# Mutating a minibinder against a pyridoxamine 5'-phosphate oxidase domain

The target is a pyridoxamine 5'-phosphate oxidase N-terminal domain-containing protein from Actinomycetes.

Target sequence: MVDARALLLGEVRAGKALQLATLGPDGAPVVCNLWFASSFEPDRLFFISRPSRAHCENLRRDPRVAGAVLAIQLDDPGSTAARGVQFTGNAAELPTTGIDEQIGVYAGRWPATANAIDPGRMERGETHHRVYQIDVTDWVLYDEANFGKDPRQSVPVYGNGAGGPF

Starting binder sequence: SSDKITLVVDAETDEADMARQIAREALEENDDEPIELLIDMFGNKEVSEDSKIIESYFYKEKDGREVNIVFVKNN

All structures and binding outcomes here are computer predictions, not measurements.

## E15Y + M18V

The starting design is our first baseline. In its first helix, E15 rests against the target's W110 and A112 and hydrogen bonds to the A112 backbone, while M18 nestles among the target's W35, W110 and T113.

Compared with the baseline, this variant is predicted to bind far worse, and no reliable bound structure emerges. Tyrosine may be too bulky to reproduce the backbone bond, and valine may be too short to reach both tryptophans.

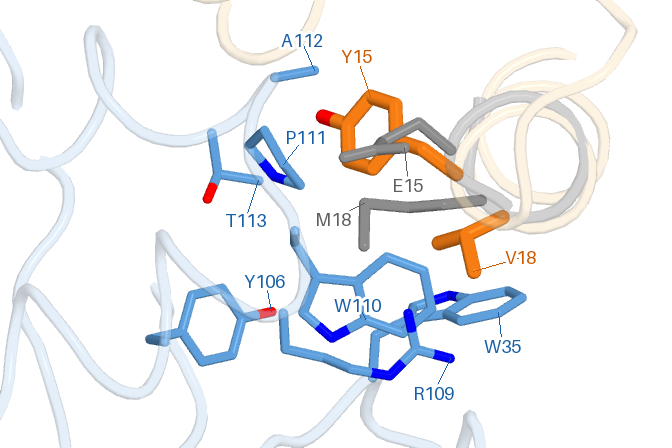
E15Y + M18V overlaid on the baseline pose near target W35, W110, A112 and T113, with old side chains gray, new ones orange and target residues blue. Only one of the repeated predictions is pictured each time, with dashes for its possible hydrogen bonds; a bond that most other predictions lack is treated as absent in the text.

## L37K + D40N

In the binder's second helix, L37 leans on target H129. D40 forms a salt bridge with target R121, touches A116 and hydrogen bonds through its own backbone to N115.

The predicted effect is much weaker binding, with no dependable placement on the target. Asparagine keeps aspartate's shape but lacks its charge, and lysine brings a positive charge to an arginine-rich surface. Either could be responsible.

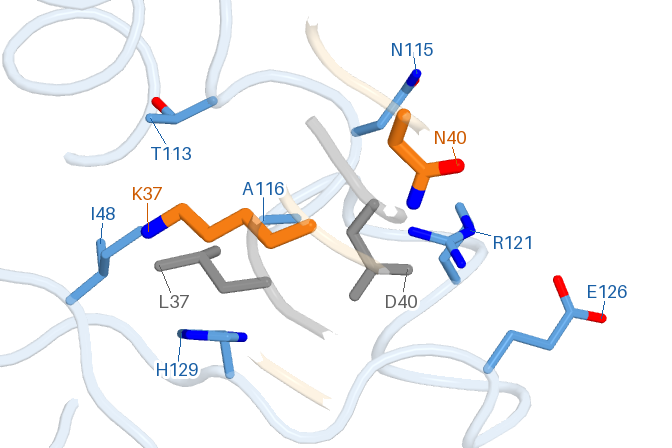
L37K + D40N near target N115, A116, R121 and H129.

## E15D + L37F

This design shortens the binder's E15, which bonds to the backbone of target A112, and puts an aromatic ring in place of L37, the partner of target H129.

The pair sharply weakens predicted binding and leaves the pose uncertain. Phenylalanine might crowd a spot that fits leucine, but this design alone cannot separate the two mutations.

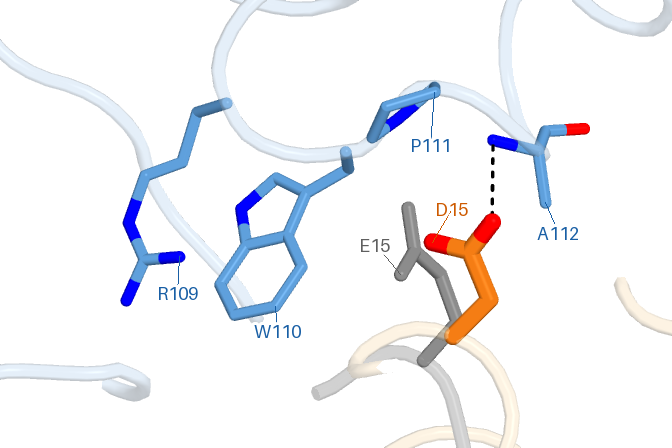
E15D beside target W110, P111 and A112.

## D14E + E36D

D14, in the binder's first helix, forms salt bridges with target K16 and R109 and lies against K16 and W110. E36, in the second helix, has no lasting target contact.

Binding is predicted to be worse than the baseline's. E14 still touches K16 and pairs with R109, but loses the K16 salt bridge and the W110 contact. D36 gains a bridge to target R50, apparently without making up the difference. Position 14 seems sensitive to length as well as charge.

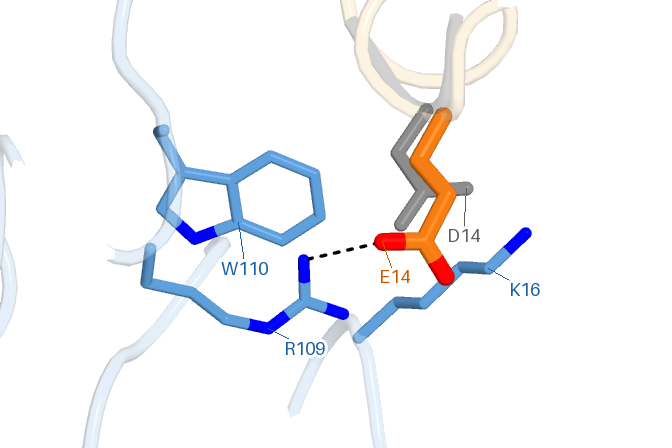
D14E among target K16, R109 and W110.

## L37S + D40V

Both mutations fall in the binder's second helix, where L37 meets target H129 and D40 pairs with target R121.

The expected result is a large loss of binding, and the complex cannot be modelled with confidence. Serine offers little of leucine's nonpolar surface, and valine cannot form a salt bridge, so both contacts probably suffer.

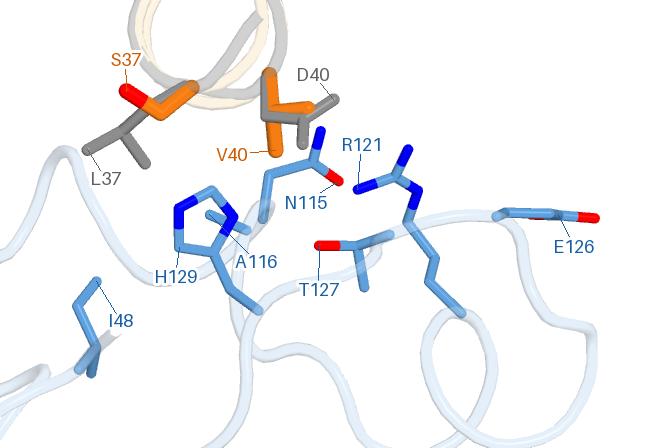
L37S + D40V overlaid on the baseline pose near target A116, R121 and H129.

## E15D + E33V

The shorter acid again replaces binder E15 beside target W110 and A112. Its companion mutation removes E33, a second-helix residue that lies along target R50 and forms a salt bridge with it.

Together they greatly weaken modelled binding, with no convincing pose. Valine branches close to the backbone and is a poor helix former, which may matter here, though the blame cannot be assigned from this pair.

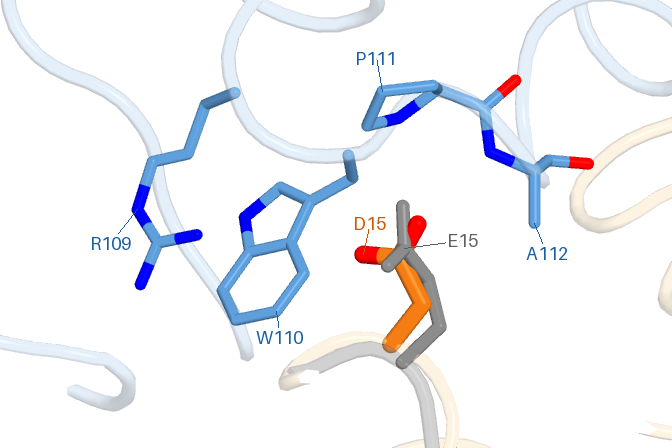
E15D overlaid on the baseline pose beside target W110, P111 and A112.

## M18K + M41T

These two binder methionines share target T113. M18 also touches the target's W35 and W110, and M41 touches A112.

The variant is predicted to bind far worse than the baseline and has no trustworthy bound arrangement. Lysine would push a charge into a largely nonpolar patch, while threonine has less reach than methionine.

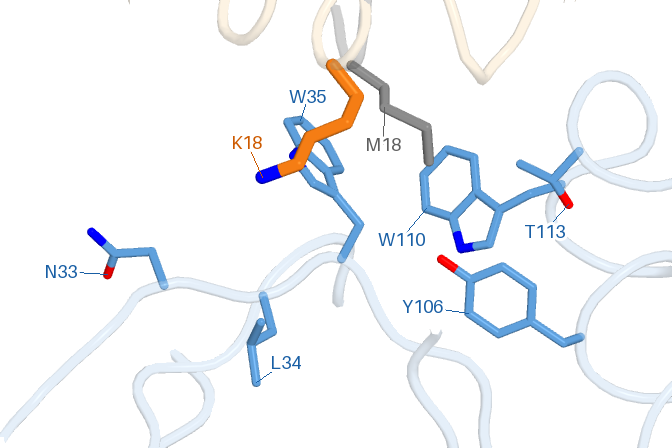
M18K overlaid on the baseline pose near target W35, W110 and T113.

## D10P + P34A

Neither binder residue holds a steady contact with the target. D10 lies in the first strand and P34 in the second helix.

The predicted effect is stronger binding, and this design becomes the baseline. P10 makes no lasting contact and A34 only grazes target R50. Elsewhere, binder E15 gains contact with target P111, and binder E33 hydrogen bonds to target H128. The benefit may be indirect: swapping proline for alanine could help the second helix settle, although D10P may contribute too.

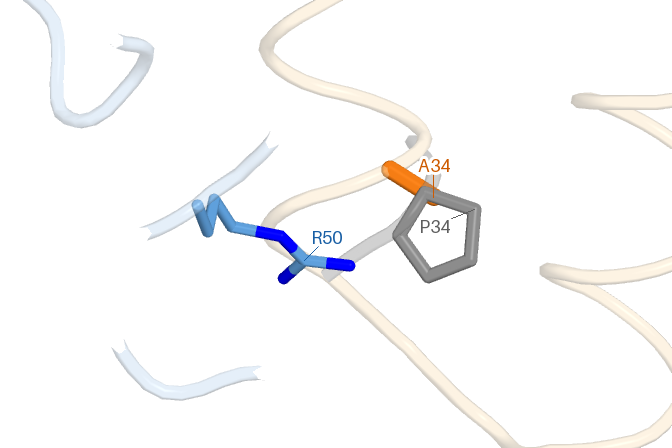
P34A next to target R50.

## D17V + E29Y

In the binder's first helix, D17 forms a salt bridge with target K16 and rests on W35. E29, further along, has no regular partner on the target.

These mutations weaken predicted binding. V17 keeps the W35 contact but cannot pair with K16, Y29 finds no partner, and binder E33 loses its bond to target H128. The missing salt bridge is a plausible cause.

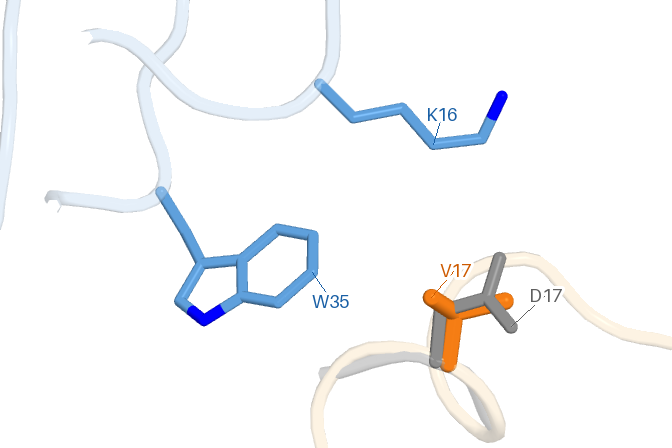
D17V beside target K16 and W35.

## A34S + F42I

In the binder's second helix, A34 brushes target R50 and F42 sits against target A112.

Predicted binding is far worse than the baseline's, and no clear pose is found. Isoleucine may not cover A112 as the flat ring does, and serine supports a helix less well than alanine.

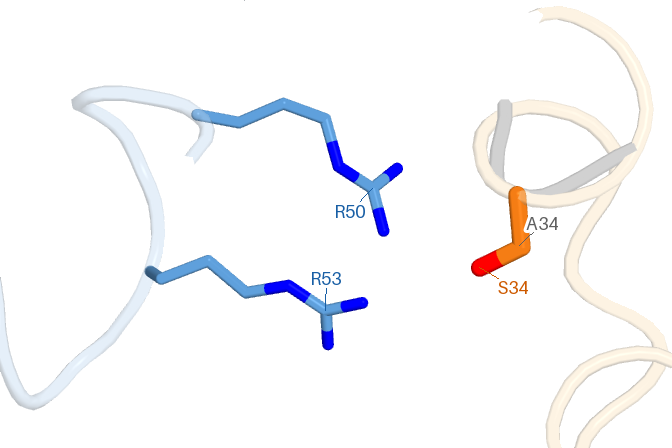
A34S overlaid on the baseline pose near target R50 and R53.

## Q21W + E33M

Binder Q21, in the first helix, touches target W35 and hydrogen bonds to it. Binder E33 has a salt bridge to target R50 and a hydrogen bond to H128.

Binding is expected to get stronger, making this the new baseline, with D10P + P34A retained. W21 lies against the target's N33 and W35, and M33 against its R50 and H128. Broader packing, particularly between the tryptophans, may outweigh the lost polar bonds. Evidently the design can do without an acid at position 33.

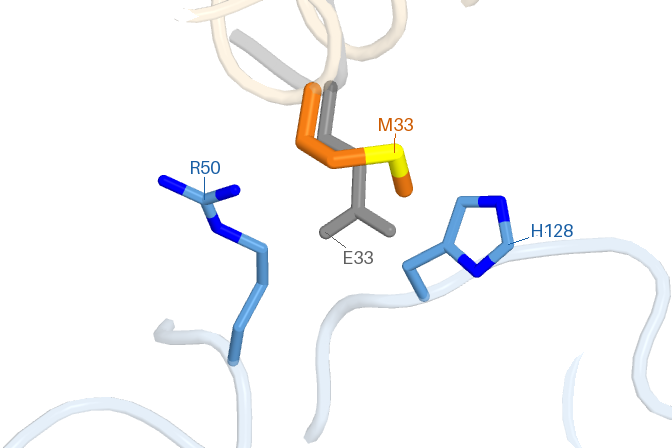
E33M beside target R50 and H128.

## E15V + D40Q

Binder E15 now touches target W110, P111 and A112 and still bonds to the A112 backbone. Binder D40 contacts target N115, A116 and R121.

The pair severely weakens predicted binding, leaving the binder's position unresolved. Valine's side chain cannot hydrogen bond and glutamine has no charge to offer R121, so two polar anchors are probably lost together.

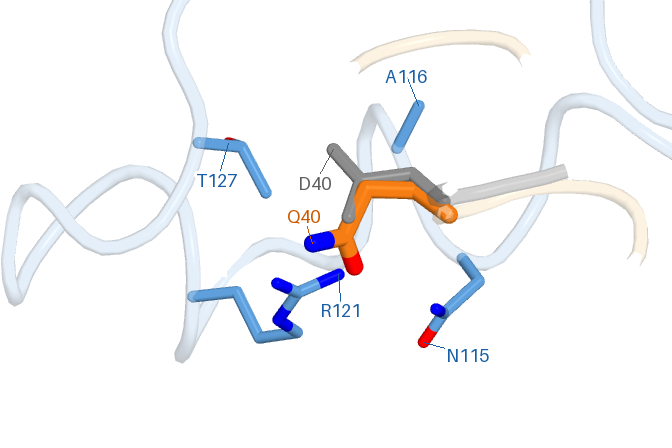
D40Q overlaid on the baseline pose near target N115, A116 and R121.

## A34L + D40E

Two binder side chains grow here: A34, which just reaches target R50, and D40, which pairs with target R121 beside N115 and A116.

This variant is predicted to bind far worse than the baseline. L34 rests on target R53. E40 keeps the R121 salt bridge but loses N115 and A116. Charge alone may not suffice at position 40, though the bulkier leucine could also be shifting the helix.

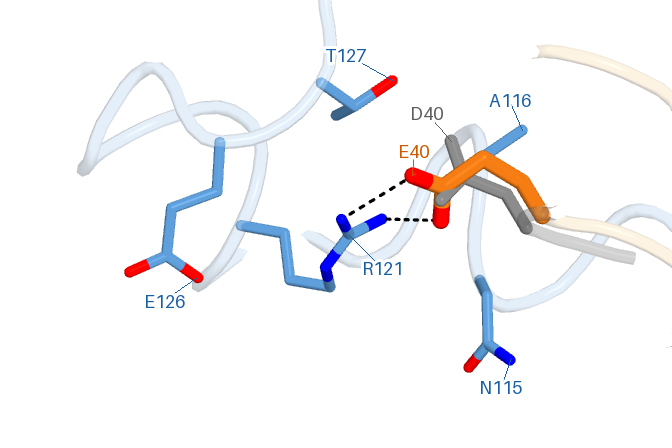
D40E near target N115, A116 and R121.

## D17Q + W21L

Both binder residues touch target W35. D17 also pairs with the target's K16, and W21 reaches its N33.

The computed effect is much weaker binding. Q17 makes only a hydrogen bond to K16 and leaves W35, while L21 keeps W35 but loses N33. A downgraded salt bridge and thinner coverage of the tryptophan could together explain the drop.

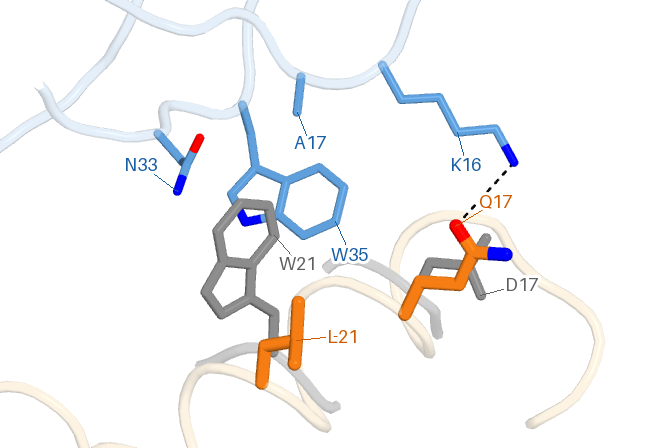
D17Q + W21L near target K16, N33 and W35.

## E15D + M33D

Binder E15 sits along target W110, P111 and A112, bonded to the A112 backbone. Binder M33 lies against target R50 and H128.

The two aspartates strengthen predicted binding, and both join the baseline. D15 preserves all of glutamate's contacts, while D33 gives up H128 and restores the R50 salt bridge. Elsewhere in the binder, D31 switches its salt bridge from target R50 to R53, D40 gains contact with target T127, and D14 stops packing against target K16.

Better pairing with the two arginines may explain the gain. Since E15D is tolerated here, its earlier partners, L37F and E33V, become the likelier culprits in those designs, although the baseline has changed since.

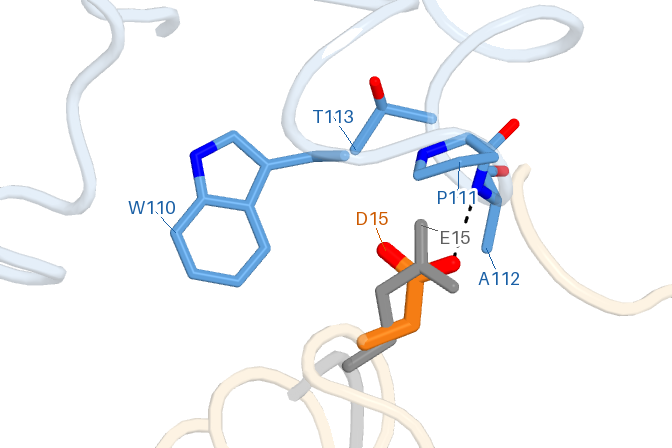
E15D beside target W110, P111 and A112.

## T13S + W21Q

Binder T13 is a loop residue without a steady target contact. W21, which now rests only on target W35, reverts to its starting glutamine.

Binding is predicted to be worse than the baseline's. S13 makes no lasting contact either, and Q21 touches W35 without the hydrogen bond it had originally. The result is consistent with W35 favoring a large aromatic neighbor, though an indirect effect of T13S remains possible.

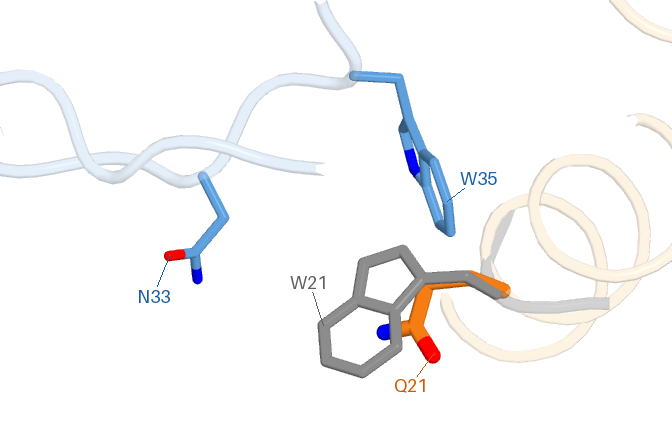
W21Q near target N33 and W35.

## D14N + L37V

Binder D14 bridges target K16 and R109 and touches W110, while binder L37 leans on target H129.

Binding is expected to weaken greatly, and no credible pose remains. Asparagine gives up the charge behind two salt bridges, and valine may fall short of H129.

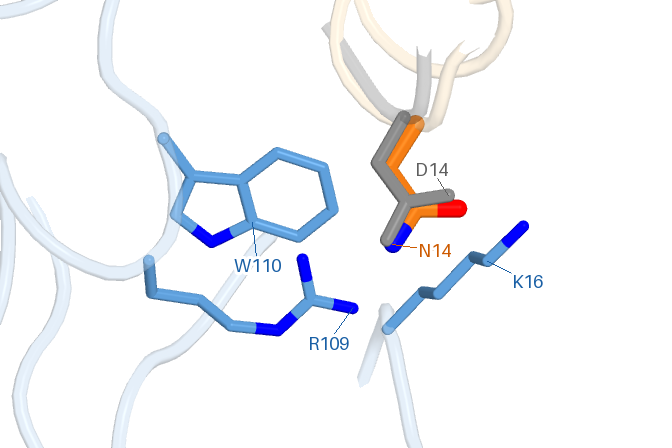
D14N overlaid on the baseline pose among target K16, R109 and W110.

## What the predictions favor

The best design is the one produced by E15D + M33D. It differs from the start by D10P + E15D + Q21W + E33D + P34A and is predicted to bind far better, with a confidently modelled interface.

Final binder sequence: SSDKITLVVPAETDDADMARWIAREALEENDDDAIELLIDMFGNKEVSEDSKIIESYFYKEKDGREVNIVFVKNN

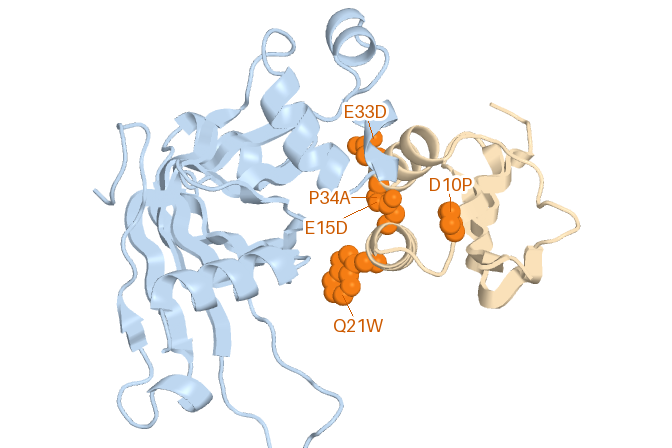
The final complex, with the target pale blue, the binder pale orange and side chains that differ from the start as orange spheres.

Every design changes two residues at once, so preferences at individual positions are inferences.

The predictions favor acids facing the target's positive charges: binder D14 with K16 and R109, D17 with K16, D31 with R53, D33 with R50, and D40 with R121. Position 33 also accepts glutamate or methionine. Position 15 suits either acid, able to hydrogen bond to the backbone of target A112.

Among these polar contacts, the target appears to want substantial nonpolar side chains: binder M18 against W35, W110 and T113, W21 against W35, L37 against H129, and M41 and F42 against A112. Alanine is the favored residue at binder position 34, perhaps for the helix's sake.

The changes to avoid are neutralizing the aspartates at 14, 17 and 40, lengthening those at 14 and 40, and putting smaller or charged side chains at the nonpolar positions. Position 37 may not welcome extra bulk either: every design that replaces L37, like every one that replaces D40, is predicted to bind far worse.